Researcher: A proline on one of the target's loops, with a phenylalanine close by, marks the site. The target is an SRPBCC family protein from Alphaproteobacteria, possibly just one domain of it, and the binder is a 77-residue minibinder.

Target sequence: MIYHEHTRSIDATPEEVWSVLGRFMHIDEFAPEVKSVDALTDGADGRGSKRRCHFENGTSLVEEVIDWQANRGYTVRLSEMAAMPLREANAGIAIEPLARGRSKVRRGMQYRVKYGPLG

Starting binder sequence: MRFSDDDDDDDDDEEEIREAMMRMRKIVKEKMKMAAAIVSSSSGGSSAEVAIATFISLFFFFSDLFLRYLDFILRRR

Modelled complex:
């Protein structure tokens, strides 16, 4: 399992950060690489919520929530990634409270490569 | 502490945020076009490895841009 992450400290509380990030079906409003979103599930966002993200280059993928913790983050399983040779791909956002009403926000991804005998 | 910062008009702030997103989307589109050119210029059996490496590079670039934009909009109140 290969893992990559990027972090940033933000001068906002976890609740303020979540007021944006928790809008699962609206990620195109704050992620510049996402052109549009198709909501594939109805109802309140949480485990089992599923979206199709269309990217600026015309490609798309599906993200399904497999872990959801209000004001703290979520994990999605990636699927329908066209001919990408990836297996078991997950991505996530995490919000860690810091002092003085600040937050440390982390965006990460983990995956397995599809080809080869260890596959 | 709650205090008023009356330097900005609401319409100006919303327009500024919209314009920033439009500029970022143009940058994203150009970066993806360059990445596609790199992948298509590779041939033979190594093209899968190039595609994976390119995908990871895009993930880091877009993750950085995403977090910077989030920081920008949350500071705008």
């Amino acid at each position: 399992m290969i893992y990559h992450e990027h972090t940033r400290s933000i001068d906002a509380t976890p609740e303020e950060v979540w007021s944006v990030l928790g809008r699962f079906m609206h990620i195109d409003e704050f992620a510049p690489e996402v052109k549009s979103v198709d909501a594939l599930t109805d109802g309140a966002d949480g485990r089992g919520s599923k979206r199709r993200c269309h990217f600026e280059n015309g490609t798309s993928l599906v993200e399904e929530v497999i872990d959801w913790q209000a004001n703290r983050g979520y994990t999605v399983r990636l699927s329908e990634m066209a001919a990408m040779p990836l297996r078991e791909a997950n991505a996530g956002i995490a919000i860690e409270p810091l002092a003085r009403g600040r937050s440390k926000v982390r965006r990460g991804m983990q995956y397995r490569v599809k080809y080869g005998p260890l596959g | 502490m709650r205090f008023s910062d009356d330097d900005d008009d609401d319409d100006d702030d919303e327009e500024e945020i919209r314009e920033a997103m439009m500029r970022m989307r143009k940058i994203v589109k150009e970066k993806m076009k360059m990445a596609a050119a790199i992948v298509s210029s590779s041939s033979g059996g190594s093209s899968a490895e190039v595609a994976i490496a390119t995908f990871i590079s895009l993930f880091f670039f877009f993750s950085d841009l995403f977090l910077r934009y989030l920081d920008f909009i949350l500071r705008r109140r």

How does the binder sit?

Modeller: Its first helix lies against the loop carrying target F30 and P32. Its second runs across the target's strands, past H4, H6, R8 and R107, and reaches the helix bearing V20. All structures and binding effects here are model predictions, not experimental findings.

Researcher: In the first trial, does binding get worse or better with F62D and F66E?

Modeller: Worse, most likely. On the second helix, binder F66 rests against target L21, F30, A31, I93 and R107. Glutamate forms a salt bridge with R107 but leaves L21, F30 and I93, and sits near the like charge of E33. Binder D62 also loses most of its contact with E33. The bridge probably cannot repay the lost nonpolar packing, so the starting design stays.

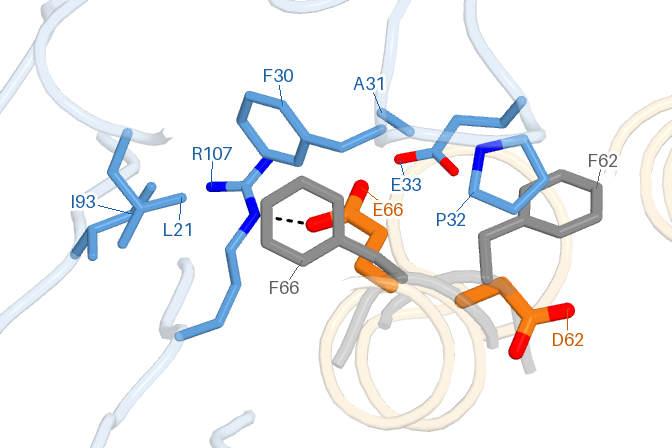
F66E and F62D near target F30, E33 and R107, with old side chains gray, new ones orange and target residues blue. In every panel, a dashed line is a polar contact in that particular model; the description keeps to bonds found in a majority of the models.

Researcher: Predict the outcome of F59V with L70A on complex formation.

Modeller: They are predicted to leave it about the same, and neither is kept. Binder V59, midway along the second helix, still touches target H4 and M109 but no longer reaches R107 or G108. Further along, A70 gives up target I10 and V20 and only grazes L21. Neither large side chain appears essential.

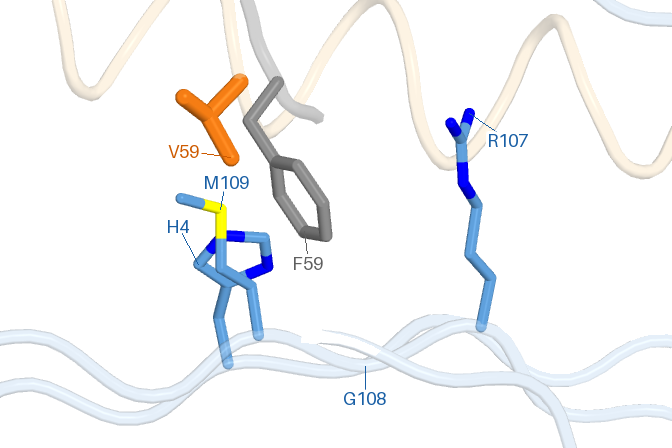
F59V beside target H4, R107, G108 and M109.

Researcher: Do F59N and L70M improve binding, or are they a liability?

Modeller: Neither; the pair is predicted to be neutral and is set aside. Polar N59 hardly meets target H4 and M109, while flexible M70 keeps target I10 and V20 and exchanges L21 for F30. Both binder positions seem fairly tolerant.

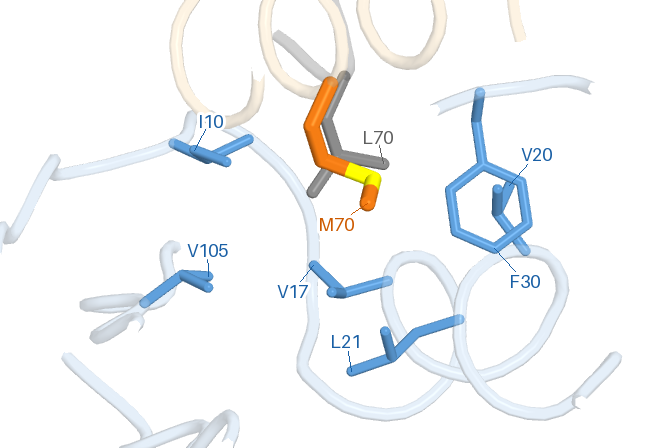
L70M among target I10, V20, L21 and F30.

Researcher: Would A48Y with I56M compromise the binder's hold?

Modeller: Unlikely; the predicted hold stays about the same, so they are not adopted. Early in the second helix, Y48 keeps the alanine's contact with target P85 but loses Y115. Binder M56 keeps target H4 and loses Y111, which binder F55 picks up. The larger ring at 48 finds no new partner.

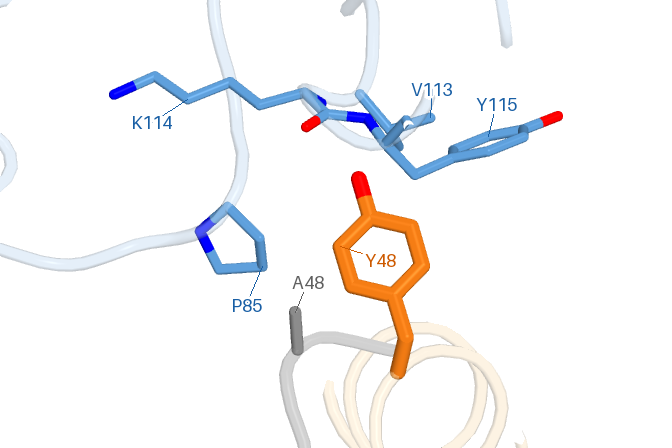
A48Y near target P85 and Y115.

Researcher: Does binding get worse or better with F66L and L70V?

Modeller: Better, most likely, and this becomes the best design so far. Binder L66 retains target L21, F30, A31 and R107, dropping only I93, while V70 keeps target L21 but leaves I10 and V20. Binder F60 gains target E5. Unlike glutamate, leucine keeps position 66 nonpolar. Smaller side chains may let the helix settle more comfortably, but the contacts alone don't explain the gain.

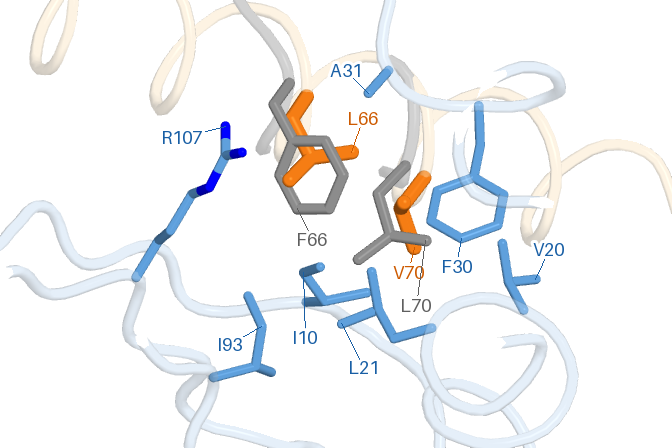
F66L and L70V against target I10, V20, L21, F30 and R107.

Researcher: What do L67H and L74W do to complex formation?

Modeller: It is predicted to be strongly disfavoured, with no reliable binding arrangement, so both are discarded. Binder L67 lies on target R8 and V105, and L74, near the helix end, on A12, E16 and V17. Histidine may be too polar for its spot, or tryptophan too bulky; this trial cannot say which.

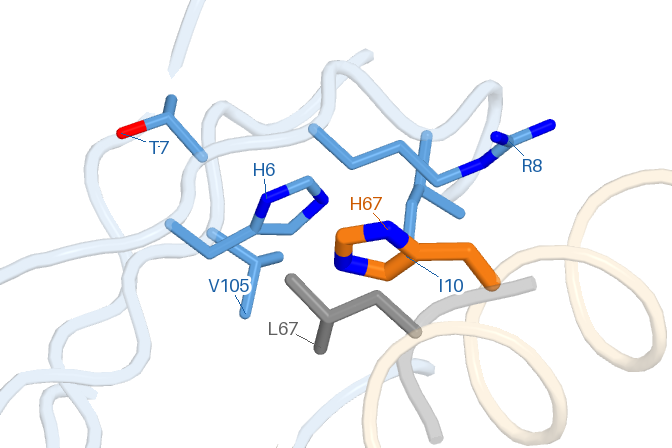
L67H laid onto the earlier design's pose, near target H6, R8 and V105.

Researcher: Are M21V and D71L an improvement or a liability?

Modeller: A severe liability in the prediction, which cannot place the binder with confidence. We keep neither. On the first helix, M21 covers target F30 and P32, which shorter valine may struggle to reach. On the second, D71 touches target I10 and forms a salt bridge with R8 that leucine cannot make. Either loss could contribute.

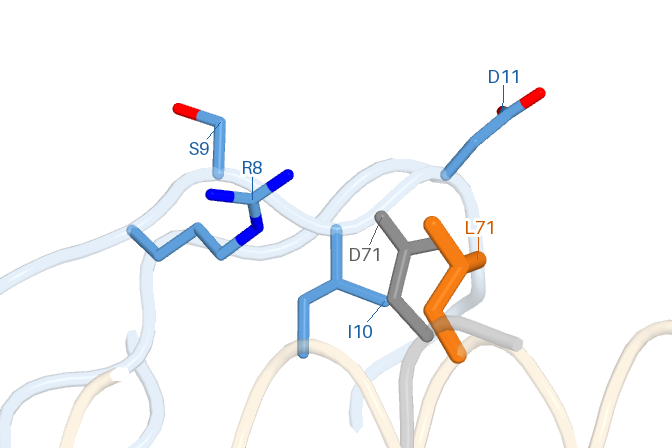
D71L beside target R8 and I10.

Researcher: Would M21F and D64S weaken the hold?

Modeller: Probably not; it is modelled as about the same, and the best design so far stands. Binder F21 adds target E29 and A31 to F30 and P32, and binder R25 gains a hydrogen bond to the backbone of target V34. On the second helix, S64 still touches target H6 but loses the aspartate's hydrogen bond. The effects may cancel, or both may be small.

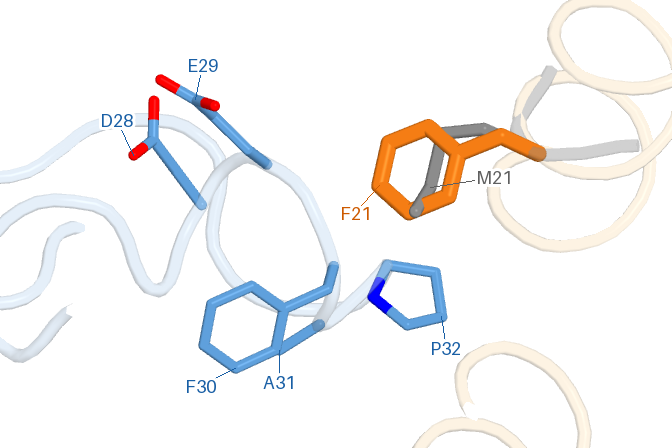
M21F along the target loop from D28 to P32.

Researcher: Is binding worse or better with F59L and L67Y?

Modeller: Far worse, most likely, with no dependable pose, and both are dropped. Binder F59 spans target H4 and R107 to M109, while L67 lies on R8 and V105. Since valine and asparagine were tolerated at 59, suspicion falls on tyrosine, whose size or hydroxyl might fit poorly against the strands. That remains an inference.

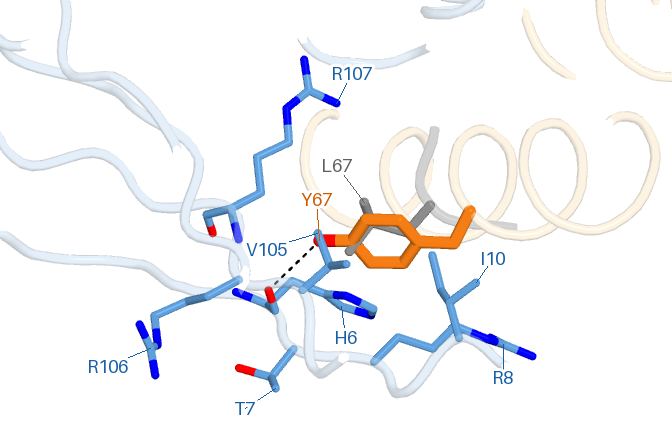
L67Y over target H6, R8, V105 and R107.

Researcher: Predict how M21I and V28Y affect complex formation.

Modeller: The prediction strongly disfavours it, so neither carries forward. Binder I21 keeps target P32 but loses F30. Binder V28, also on the first helix, nestles against target P32, E33 and E56; tyrosine leaves them to hydrogen-bond with N57. Binder M24 loses P32 too, suggesting that the helix is eased off the loop.

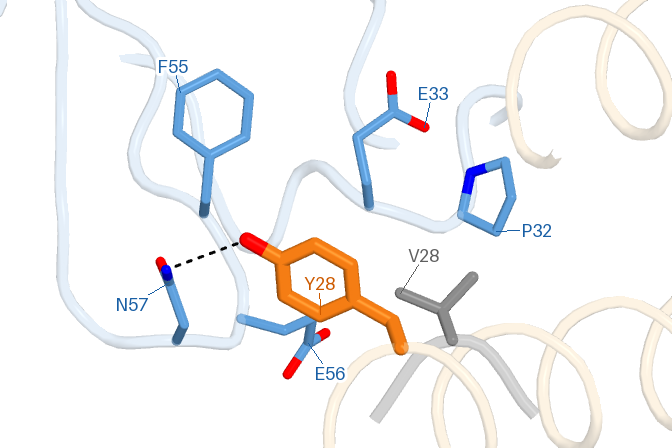
V28Y near target P32, E33, E56 and N57.

Researcher: Does M21F with M32L improve binding, or count against it?

Modeller: Neither; the predicted effect is neutral, and they are not retained. Binder F21 again spreads over target E29 to P32, and L32, further along that helix, touches target E56 and N57 as methionine does. With so conservative a partner, this suggests the ring's extra contact buys little.

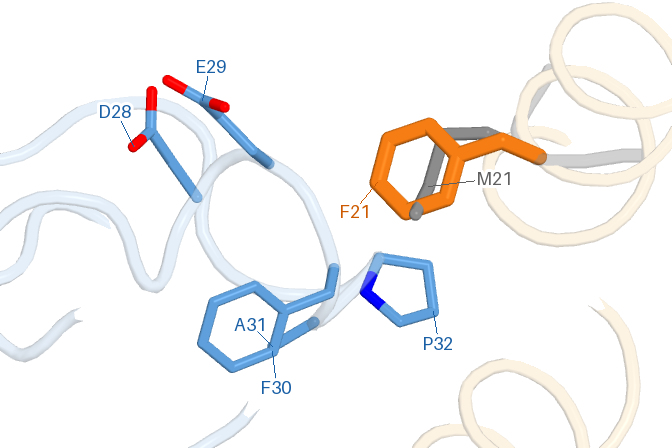
M21F next to target E29, F30, A31 and P32.

Researcher: Would V28F and L74Y compromise the hold?

Modeller: Yes, the model suggests badly, and no trustworthy pose emerges. Both are left behind. Binder V28 fits against target P32, E33 and E56, and L74 against A12, E16 and V17. Each position has already appeared with a large aromatic in a much poorer pair, so crowding is plausible, though neither substitution is isolated.

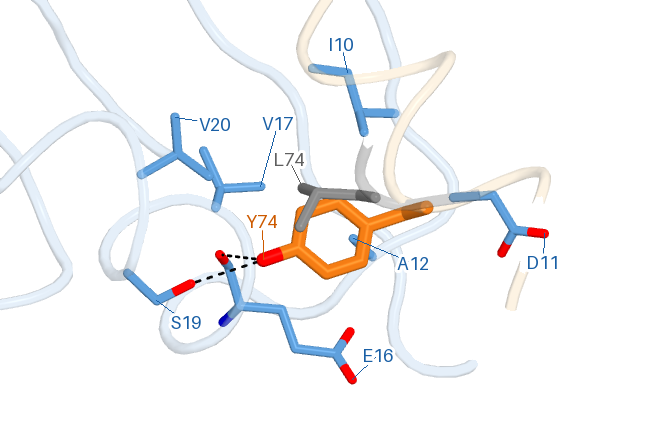
L74Y near target A12, E16 and V17.

Researcher: Do R25E and A48Q make binding worse or better?

Modeller: Worse, most likely, so the best design so far is unchanged. On the first helix, R25 hydrogen-bonds to the backbone of target D28. Glutamate keeps contact with P32 but cannot donate that bond, and brings negative charge near target E56. Binder Q48 trades target Y115 for P85 and a hydrogen bond to the K114 backbone. The charge reversal is the likelier cost.

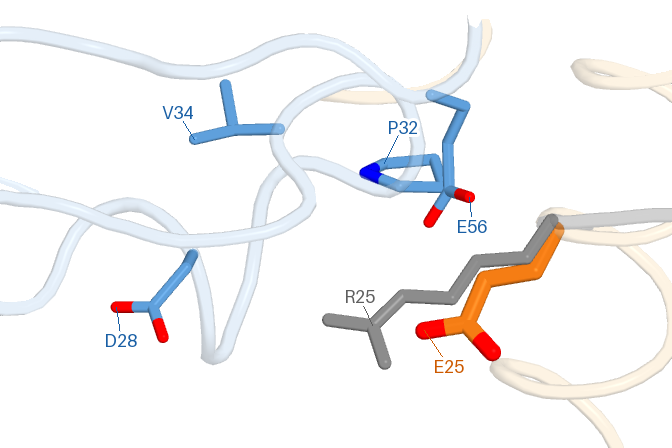
R25E among target D28, P32, V34 and E56.

Researcher: What is the outcome for complex formation with V28F and I52V?

Modeller: It is predicted to be heavily disfavoured, and both are rejected. Binder F28 keeps target E33 and E56 and gains F55, but leaves P32. On the second helix, V52 preserves target P85 and V113 and adds L86. As position 52 loses no partner, the aromatic at 28 is again the main suspect.

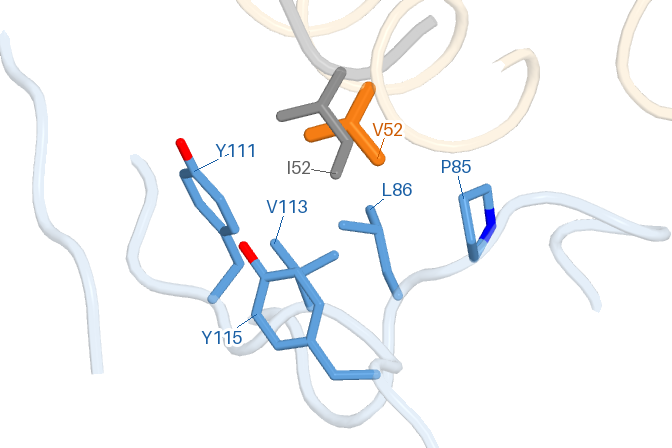
I52V beside target P85, L86 and V113.

Researcher: Do A51E and Y69F improve binding, or are they a liability?

Modeller: They improve predicted binding and give a new best design so far. Both are on the second helix. A51 only brushes target M84, whereas the longer E51 rests on P85. F69 meets target F30 as tyrosine does, and shedding the hydroxyl may suit that nonpolar neighbour. Binder M21 also gains target E29, and R25 bonds to the V34 backbone. Credit cannot be divided between the substitutions.

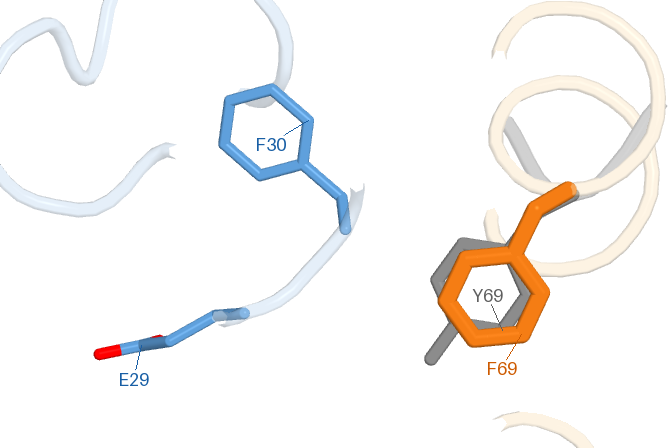
Y69F beside target E29 and F30.

Researcher: Would M21L with L67F compromise the hold?

Modeller: Unlikely; the hold is predicted to tighten, and both are kept. Binder L21 retains target E29 and P32 but loses F30. Binder F67 keeps target R8 and V105, leaves T7 and extends over H6, R106 and R107. The salt bridge to R8 passes from binder D71 to D64. A ring evidently fits at 67, so the earlier trouble with histidine and tyrosine may reflect their polarity, or their partner substitutions.

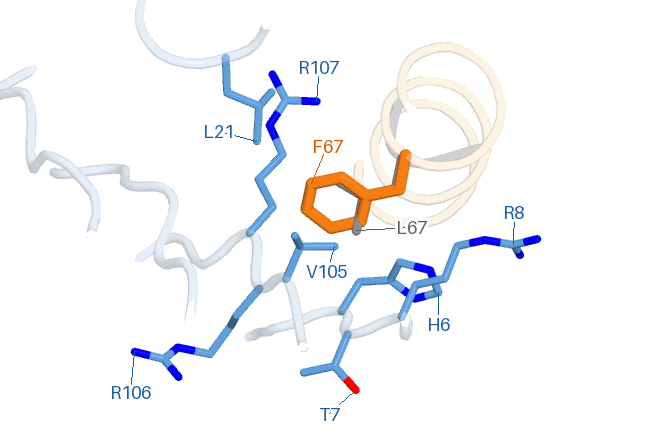
L67F against target H6, R8, V105, R106 and R107.

Researcher: Which design is best overall?

Modeller: That last one, carrying M21L, A51E, F66L, L67F, Y69F and L70V. Its interface is modelled with confidence, and its predicted binding is far better than the starting design's.

Final binder sequence: MRFSDDDDDDDDDEEEIREALMRMRKIVKEKMKMAAAIVSSSSGGSSAEVEIATFISLFFFFSDLLFRFVDFILRRR

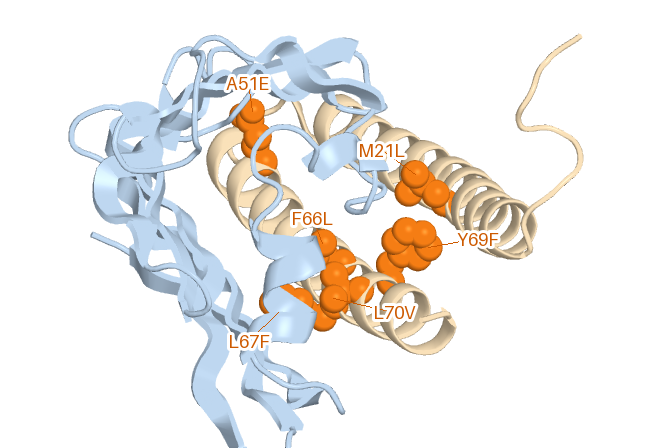
The whole final complex, with the target pale blue, the binder pale orange and side chains that differ from the start as orange spheres.

Researcher: What does this target want from a binder?

Modeller: The predictions favor a largely nonpolar second helix: leucine at 66 against target L21, F30 and A31, phenylalanine at 67 across the strands, phenylalanine at 69 on target F30, and valine at 70. Binder I52 and F55 cover the patch around target P85, joined by E51, while position 59 is forgiving. On the first helix, they favor leucine at 21 and compact valine at 28 against target P32, with arginine at 25 bonding to the loop backbone and pairing with E56. An acidic binder residue stays paired with target R8 in each improved design.

They argue against acids at 25, 62 and 66, large aromatics at 28 and 74, polar rings at 67, and valine or isoleucine at 21. Every substitution came in a pair, so these preferences are inferences, with the warning at 28 recurring most often.